Our target was an SRPBCC domain-containing protein from Acetobacteraceae.

Target sequence: MYEKSANILIDAPIAMVWDALTSPPLIERYFFGTKLTTDWQIGASMIFRGEYQGKHYEDRGTVLAFEPRAGLSYSYWSSFSGTEDLPEARLVIRYRLGDENGRVNITVTTSNCATEEQADHAAQNWDIVLHGLKTMVESGEGG

Starting minibinder: SKEEREKEEAKKLLEKLHKRLRSLRARRRKAKRKGEPDGELTMMMSETIRVMRYVGKKYGIDLSEMEEDFKDD

The predicted pose of the binder on its target:
């Protein structure tokens, strides 16, 4: 199994970054229109909804860890994978937040990937997501 | 202006994503010809197209020329 990480440095208060990571209306703005439903309790369901080519899709996850302003992780199954949703085969997404000279460092790791290419692709997509998050938060549009 | 900067950055991102899509598409064709599994390539293509469509719609960028590469063979 393979894993890869993406990271970014954000010049904003950690409280603001954390709100953008966990608030569904804010997530929708930088995460390609994804609508998340969850209560962020360990073991809780996560439902990711969106639209692709005029059809609605629904991806699933489960909250694995939730530490305000420090990190979170969840399991993830994509409806586009063409696979059965088996708990042991789900991806694991992990966010870690840290302070770096008064700025916030975010590292996002995608784990349990079947191939190195899947892990590389996930990291490239996270780079795009993290850049959008940075732009939103640093401009004040997220506040 | 801020809007002009964001649209120009979005255009650069779309060019990068379009190149990625063309590479994935070519690799999927090769996998199909060899009888190899292509499900992960299909998933990565679908995700890339979704991002491209979202960015194009958000910033009012025409994707017509890129959309030829969205099609299945």
């Amino acid at each position: 199994m393979y894993e890869k990480s993406a990271n970014i440095l954000i010049d904003a208060p950690i409280a603001m970054v954390w709100d953008a990571l966990t608030s569904p209306p804010l997530i929708e703005r930088y995460f390609f229109g994804t609508k998340l439903t969850t209560d962020w309790q360990i073991g809780a369901s996560m439902i990711f909804r969106g639209e692709y080519q005029g059809k609605h899709y629904e991806d699933r996850g489960t909250v694995l860890a939730f530490e305000p302003r420090a990190g979170l992780s969840y399991s993830y199954w994509s409806s586009f994978s063409g696979t059965e949703d088996l708990p042991e085969a789900r991806l694991v997404i992990r966010y870690r937040l840290g302070d770096e000279n008064g700025r916030v460092n975010i590292t996002v790791t995608t784990s349990n990937c079947a191939t190195e290419e899947q892990a590389d692709h996930a990291a490239q997509n996270w780079d795009i997501v993290l850049h959008g998050l940075k732009t939103m938060v640093e401009s004040g549009e997220g506040g | 202006s801020k809007e002009e900067r964001e649209k120009e950055e979005a255009k650069k991102l779309l060019e990068k994503l379009h190149k990625r899509l063309r590479s994935l598409r070519a690799r999927r064709r090769k996998a199909k010809r060899k009888g190899e599994p292509d499900g992960e390539l299909t998933m990565m293509m679908s995700e890339t197209i979704r991002v491209m469509r979202y960015v194009g719609k958000k910033y009012g960028i025409d994707l017509s020329e890129m959309e030829e590469d969205f099609k299945d063979d």

Nothing here was measured at the bench: the structures and all effects on binding were predicted by a model.

Round one made two swaps in the binder, Arg27→Ala + Glu47→Met. Arg27, on the first helix, had formed a salt bridge with the target's Glu117, and Glu47, on the second, a hydrogen bond with its His121. The variant came out far behind in the prediction. It could not be placed reliably on the target, perhaps because two polar anchors went at once.

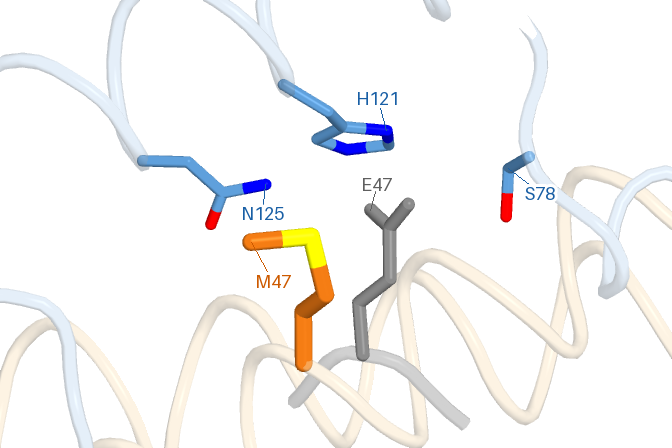
Glu47→Met, with the old side chain gray, the new one orange, and target residues Ser78, His121 and Asn125 blue. Dashes in these pictures mark polar contacts in a single prediction; the text counts only contacts that most of the models share.

The starting design thus remained the parent sequence, the best so far, and round two gave it Met44→Ile + Lys58→Gln. Met44 had rested against the target's Glu117 and His121, while Lys58 only grazed its Arg29. Weaker binding was predicted. Ile44 kept only His121, and Gln58 had no lasting partner. Branched isoleucine may have lacked methionine's reach, though the swaps were not separated.

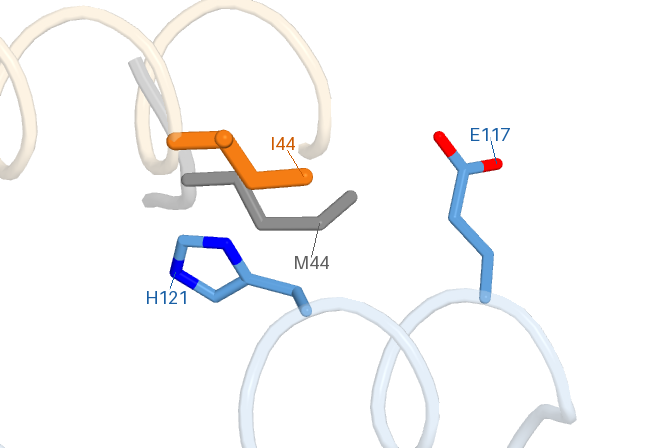
Met44→Ile beside the target's Glu117 and His121.

Round three tried Ser46→Glu + Arg50→Glu on the second helix. Both old residues had leaned on the target's Tyr52, and Arg50 also lay against its Tyr57 and hydrogen-bonded to it. The pair was predicted to be very harmful. No trustworthy complex emerged; two carboxylates probably suited this aromatic patch poorly.

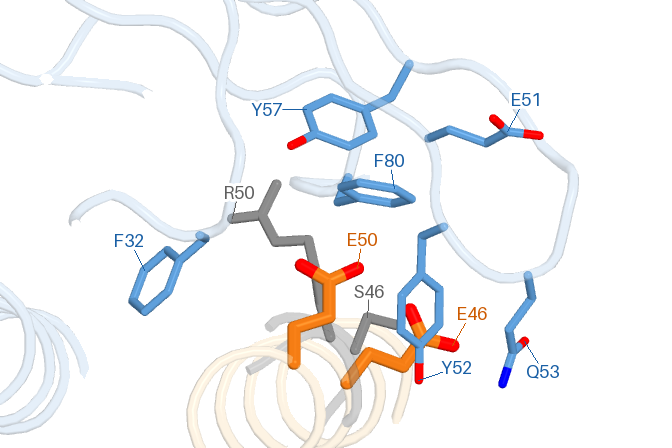
Ser46→Glu + Arg50→Glu near the target's Tyr52, Tyr57 and Phe80.

In round four, Glu40→Leu replaced a second-helix residue that had touched and hydrogen-bonded to the target's Thr115. This variant was predicted to bind more tightly and became the parent sequence. Leu40 merely brushed Thr115 and Gln118, so new contacts did not explain the gain. Removing a negative charge near the target's Glu117 may have helped.

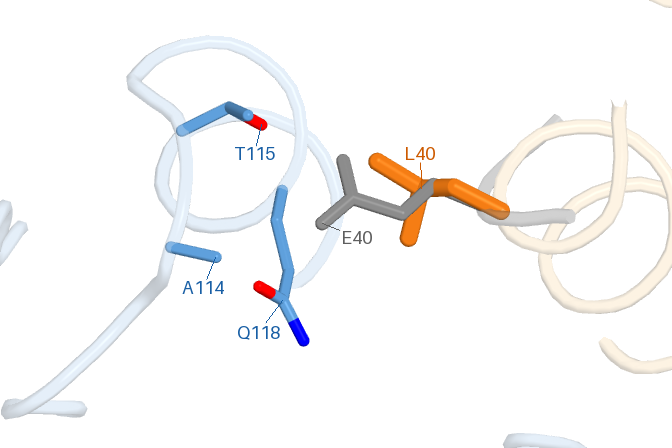
Glu40→Leu with the target's Ala114, Thr115 and Gln118.

Round five was Lys58→Arg. In this parent, Lys58 donated a hydrogen bond to the backbone of the target's Arg29. The swap was predicted to be harmless, but brought no gain and was not kept. Arg58 held no stable contact, suggesting that the bond mattered little.

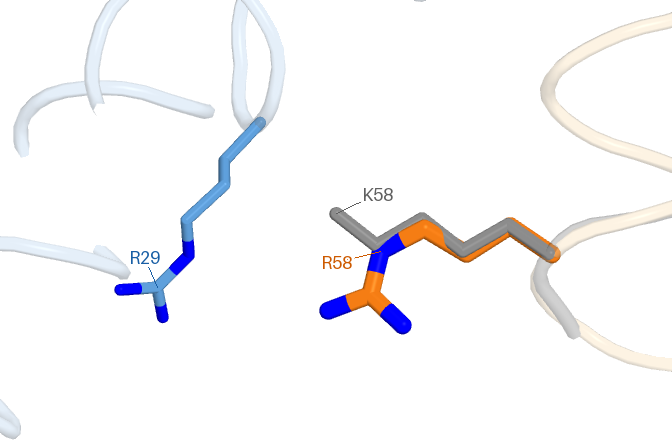
Lys58→Arg and the target's Arg29.

Round six, Glu6→Leu, changed a first-helix residue that had just skimmed the target's Thr135. It fell behind in the prediction. Leu6 found no regular partner; elsewhere, the binder's Val51 met the target's Ile128, and the binder's Tyr54 left the target's Gly33. These shifts offered no clear explanation.

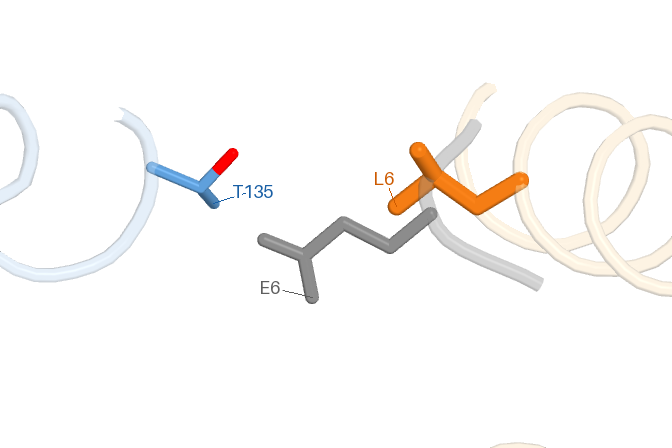
Glu6→Leu and the target's Thr135.

Round seven tested Arg50→Asn, at the residue lying across the target's Tyr52 and Tyr57. Binding was predicted to be much weaker. Asn50 hardly reached the tyrosines and lost the Tyr57 hydrogen bond. Contacts gained by the binder's Arg20 and Val51 did not compensate, so arginine's length and flat guanidinium group seemed important against these rings.

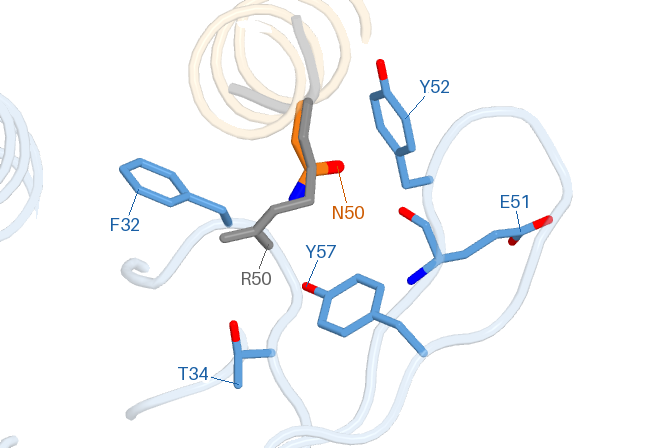
Arg50→Asn among the target's Phe32, Glu51, Tyr52 and Tyr57.

Round eight brought Thr48→Asn, where the second helix made glancing contact with the target's His121. The swap was predicted to be helpful and joined Leu40 in the parent sequence. Asn48 still only brushed His121, but the binder's Arg53 gained a hydrogen bond to the target's Gln53, so the benefit may have been indirect.

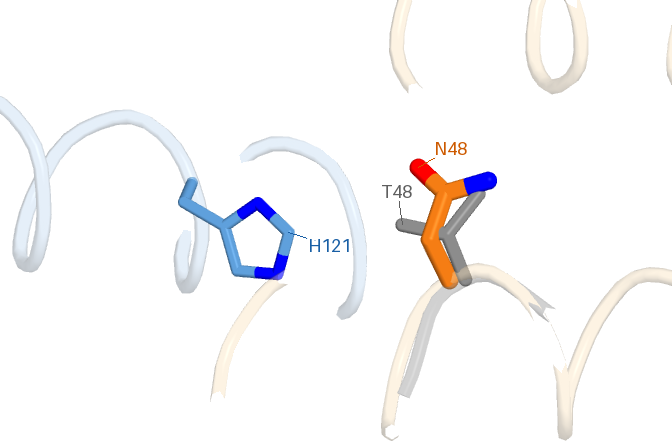
Thr48→Asn beside the target's His121.

In round nine, Leu17→Val shortened a first-helix side chain nestled against the target's Ile128. The prediction put it far behind. Val17 scarcely reached Ile128, and the binder's Arg53 lost its new bond. Valine was probably too short for this hydrophobic contact, and it also favors helices less than leucine.

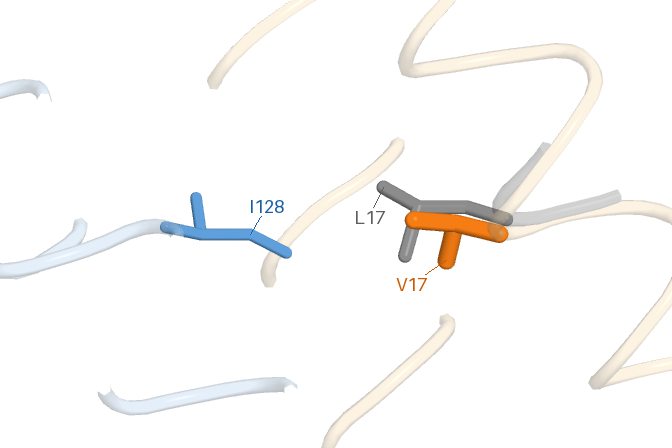
Leu17→Val and the target's Ile128.

Round ten, Arg53→His, replaced the residue bonded to the target's Gln53. The variant was predicted to bind more weakly. His53 made no persistent contact, presumably because histidine could not span the same distance.

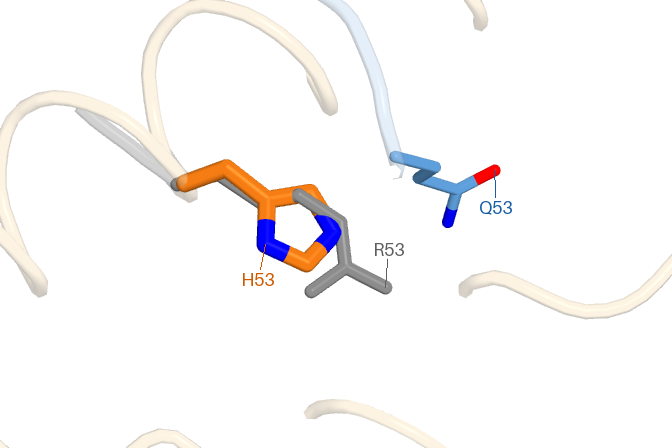
Arg53→His and the target's Gln53.

Round eleven was Arg20→Ala. From the first helix, Arg20 had hydrogen-bonded to the target's Gln124 and Asn125. This swap was predicted to be harmful. Alanine's methyl group engaged neither amide, and the missing bonds were the likely cost.

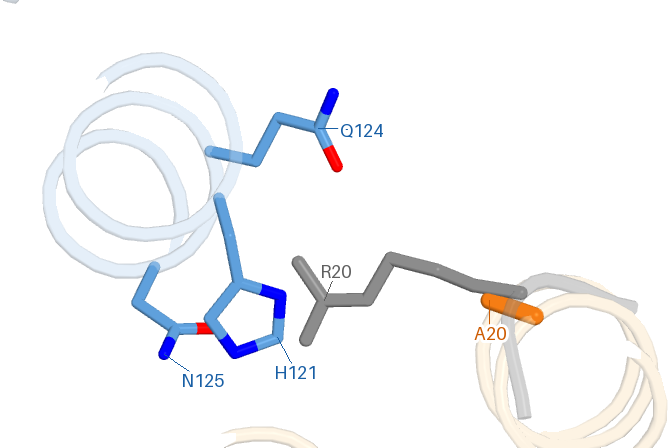
Arg20→Ala with the target's His121, Gln124 and Asn125.

Round twelve combined Arg20→Gln + Met43→Glu, changing that same arginine and a methionine seated among the target's Ser78, Phe80, Ser81 and Gln118. Much weaker binding was predicted. Gln20 bonded only to Gln124, Glu43 lost Gln118, and the binder's Arg53 lost its bond, although its Glu47 and Asn48 gained others. A charge against Phe80 may have been costly, but neither swap could be blamed alone.

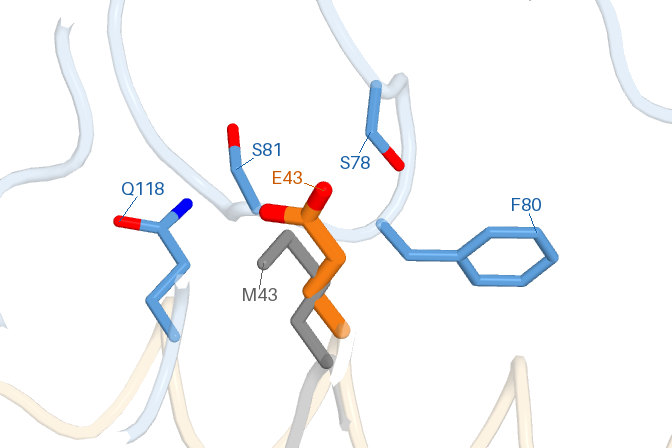
Met43→Glu among the target's Ser78, Phe80, Ser81 and Gln118.

Round thirteen paired Lys2→Arg + Tyr54→Arg. Lys2 had grazed the target's Ser139, while Tyr54 covered its Phe32 and Gly33 and hydrogen-bonded to its Arg29 backbone. The pair landed far behind in the prediction, with no dependable binding arrangement. Losing the ring seemed the likelier cause, given how little Lys2 touched.

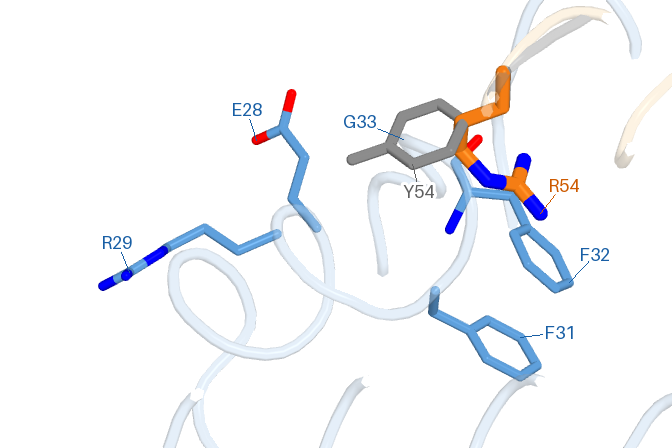
Tyr54→Arg, laid onto the parent's pose, near the target's Arg29, Phe32 and Gly33.

Round fourteen changed that tyrosine alone, with Tyr54→Ile. This was predicted to be very harmful, and the binder's placement was again uncertain. Hydrophobicity was apparently not enough: the target's Phe32 and Gly33 seemed to need a flat ring.

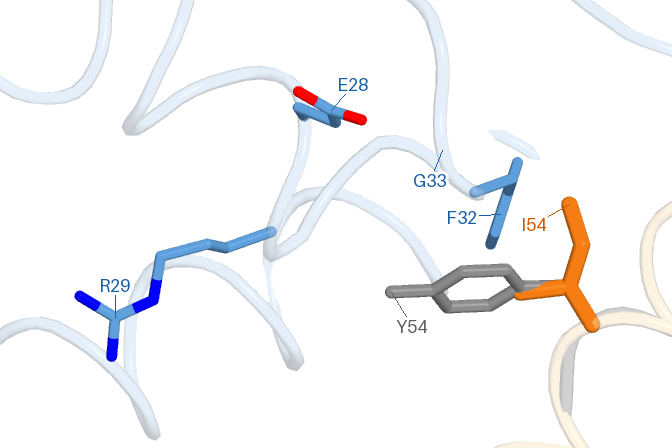
Tyr54→Ile, laid onto the parent's pose, near the target's Arg29, Phe32 and Gly33.

Round fifteen tried Leu40→Tyr + Glu47→Val. Leu40 by then rested on the target's Gln118, and Glu47 bonded to its His121. The variant was predicted to bind far more weakly. Tyr40 made only faint contacts, Val47 touched the target's Asn125, and the binder's Met43, Arg53 and Tyr54 each lost a contact. As in round one, removing Glu47 may have mattered, but it was never tested alone.

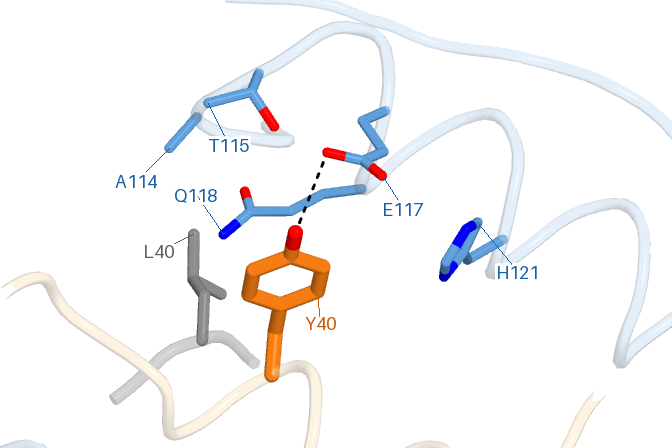
Leu40→Tyr near the target's Thr115, Glu117 and Gln118.

In round sixteen came Met44→Glu + Val51→Ala. Met44 had lain along the target's Glu117 and His121, and Val51 against its Phe32 and Ile128. The prediction left this pair far behind, without a credible complex. Repulsion from Glu117, a hydrophobic gap left by alanine, or both could have been responsible.

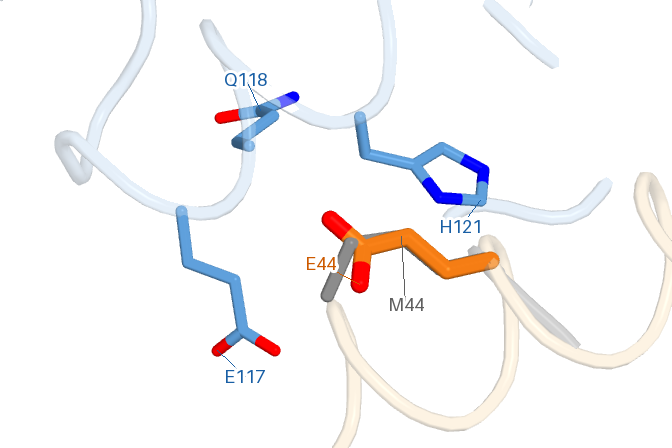
Met44→Glu, laid onto the parent's pose, with the target's Glu117, Gln118 and His121.

Round seventeen made Val51→Ile + Tyr54→Phe, at two residues that shared the target's Phe32. The variant was predicted to bind much more tightly, and both swaps entered the parent sequence. Ile51 kept the target's Phe32 and Ile128 and added its Asn125, to which the binder's Glu47 also gained a hydrogen bond. Phe54 gave up the backbone bond but still covered Phe32 and Gly33. Fuller packing with the ring preserved was a plausible reason, though the credit could not be divided.

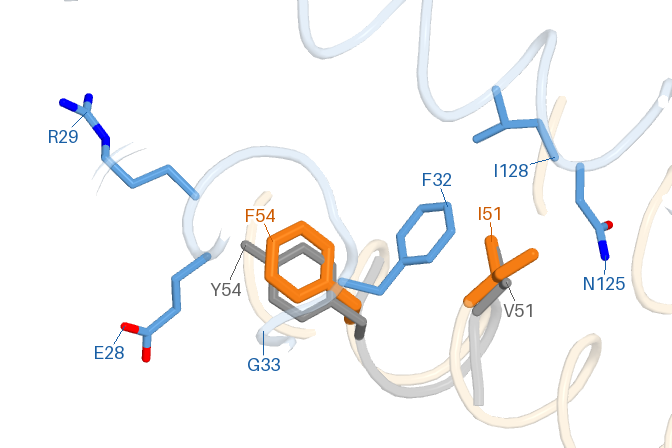
Val51→Ile + Tyr54→Phe with the target's Phe32, Gly33, Asn125 and Ile128.

Round eighteen, Leu40→Asp, returned to the residue resting on the target's Gln118. It came out behind in the prediction. Asp40 still touched Gln118, so contacts did not explain the loss, but both acids had now trailed leucine here, suggesting that negative charge was unwelcome.

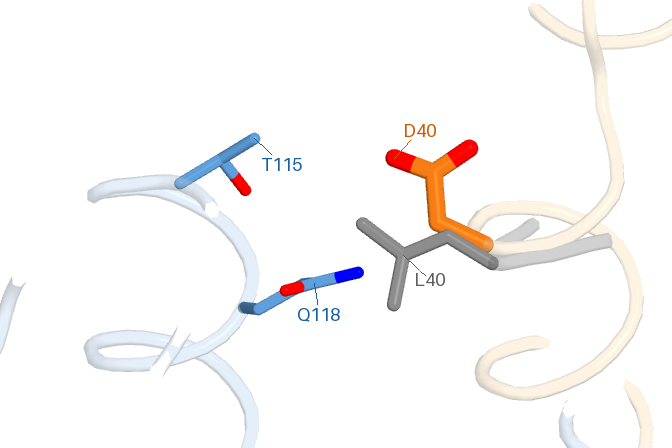
Leu40→Asp beside the target's Thr115 and Gln118.

The best design overall was that of round seventeen, carrying Glu40→Leu + Thr48→Asn + Val51→Ile + Tyr54→Phe. It was predicted to bind far more tightly than the start, with a confidently modelled interface.

Its sequence: SKEEREKEEAKKLLEKLHKRLRSLRARRRKAKRKGEPDGLLTMMMSENIRIMRFVGKKYGIDLSEMEEDFKDD

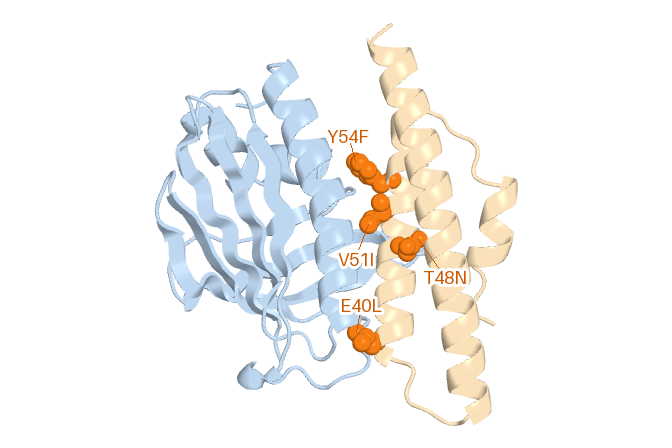
The whole final complex, with the target pale blue, the binder pale orange, and side chains that differ from the start as orange spheres.

Taken together, the predictions favored a binder that covered the target's Phe32, Gly33 and Ile128 with well-fitted hydrophobic groups: leucines at 13 and 17, and isoleucine at 51 paired with an aromatic ring at 54. They favored long arginines at binder positions 50, 20 and 53, reaching the target's Tyr52 and Tyr57, its Gln124 and Asn125, and its Gln53, respectively. Leucine was preferred at 40, and asparagine at 48, perhaps indirectly.

The binder's Arg27 and Glu47 supplied polar anchors, and Met43 and Met44 flexible packing, although the case for keeping these rested on paired swaps. What the predictions advised against was shortening the contacting side chains, losing the ring at 54, and placing acids at 40 or, less certainly, at 43, 44, 46 and 50.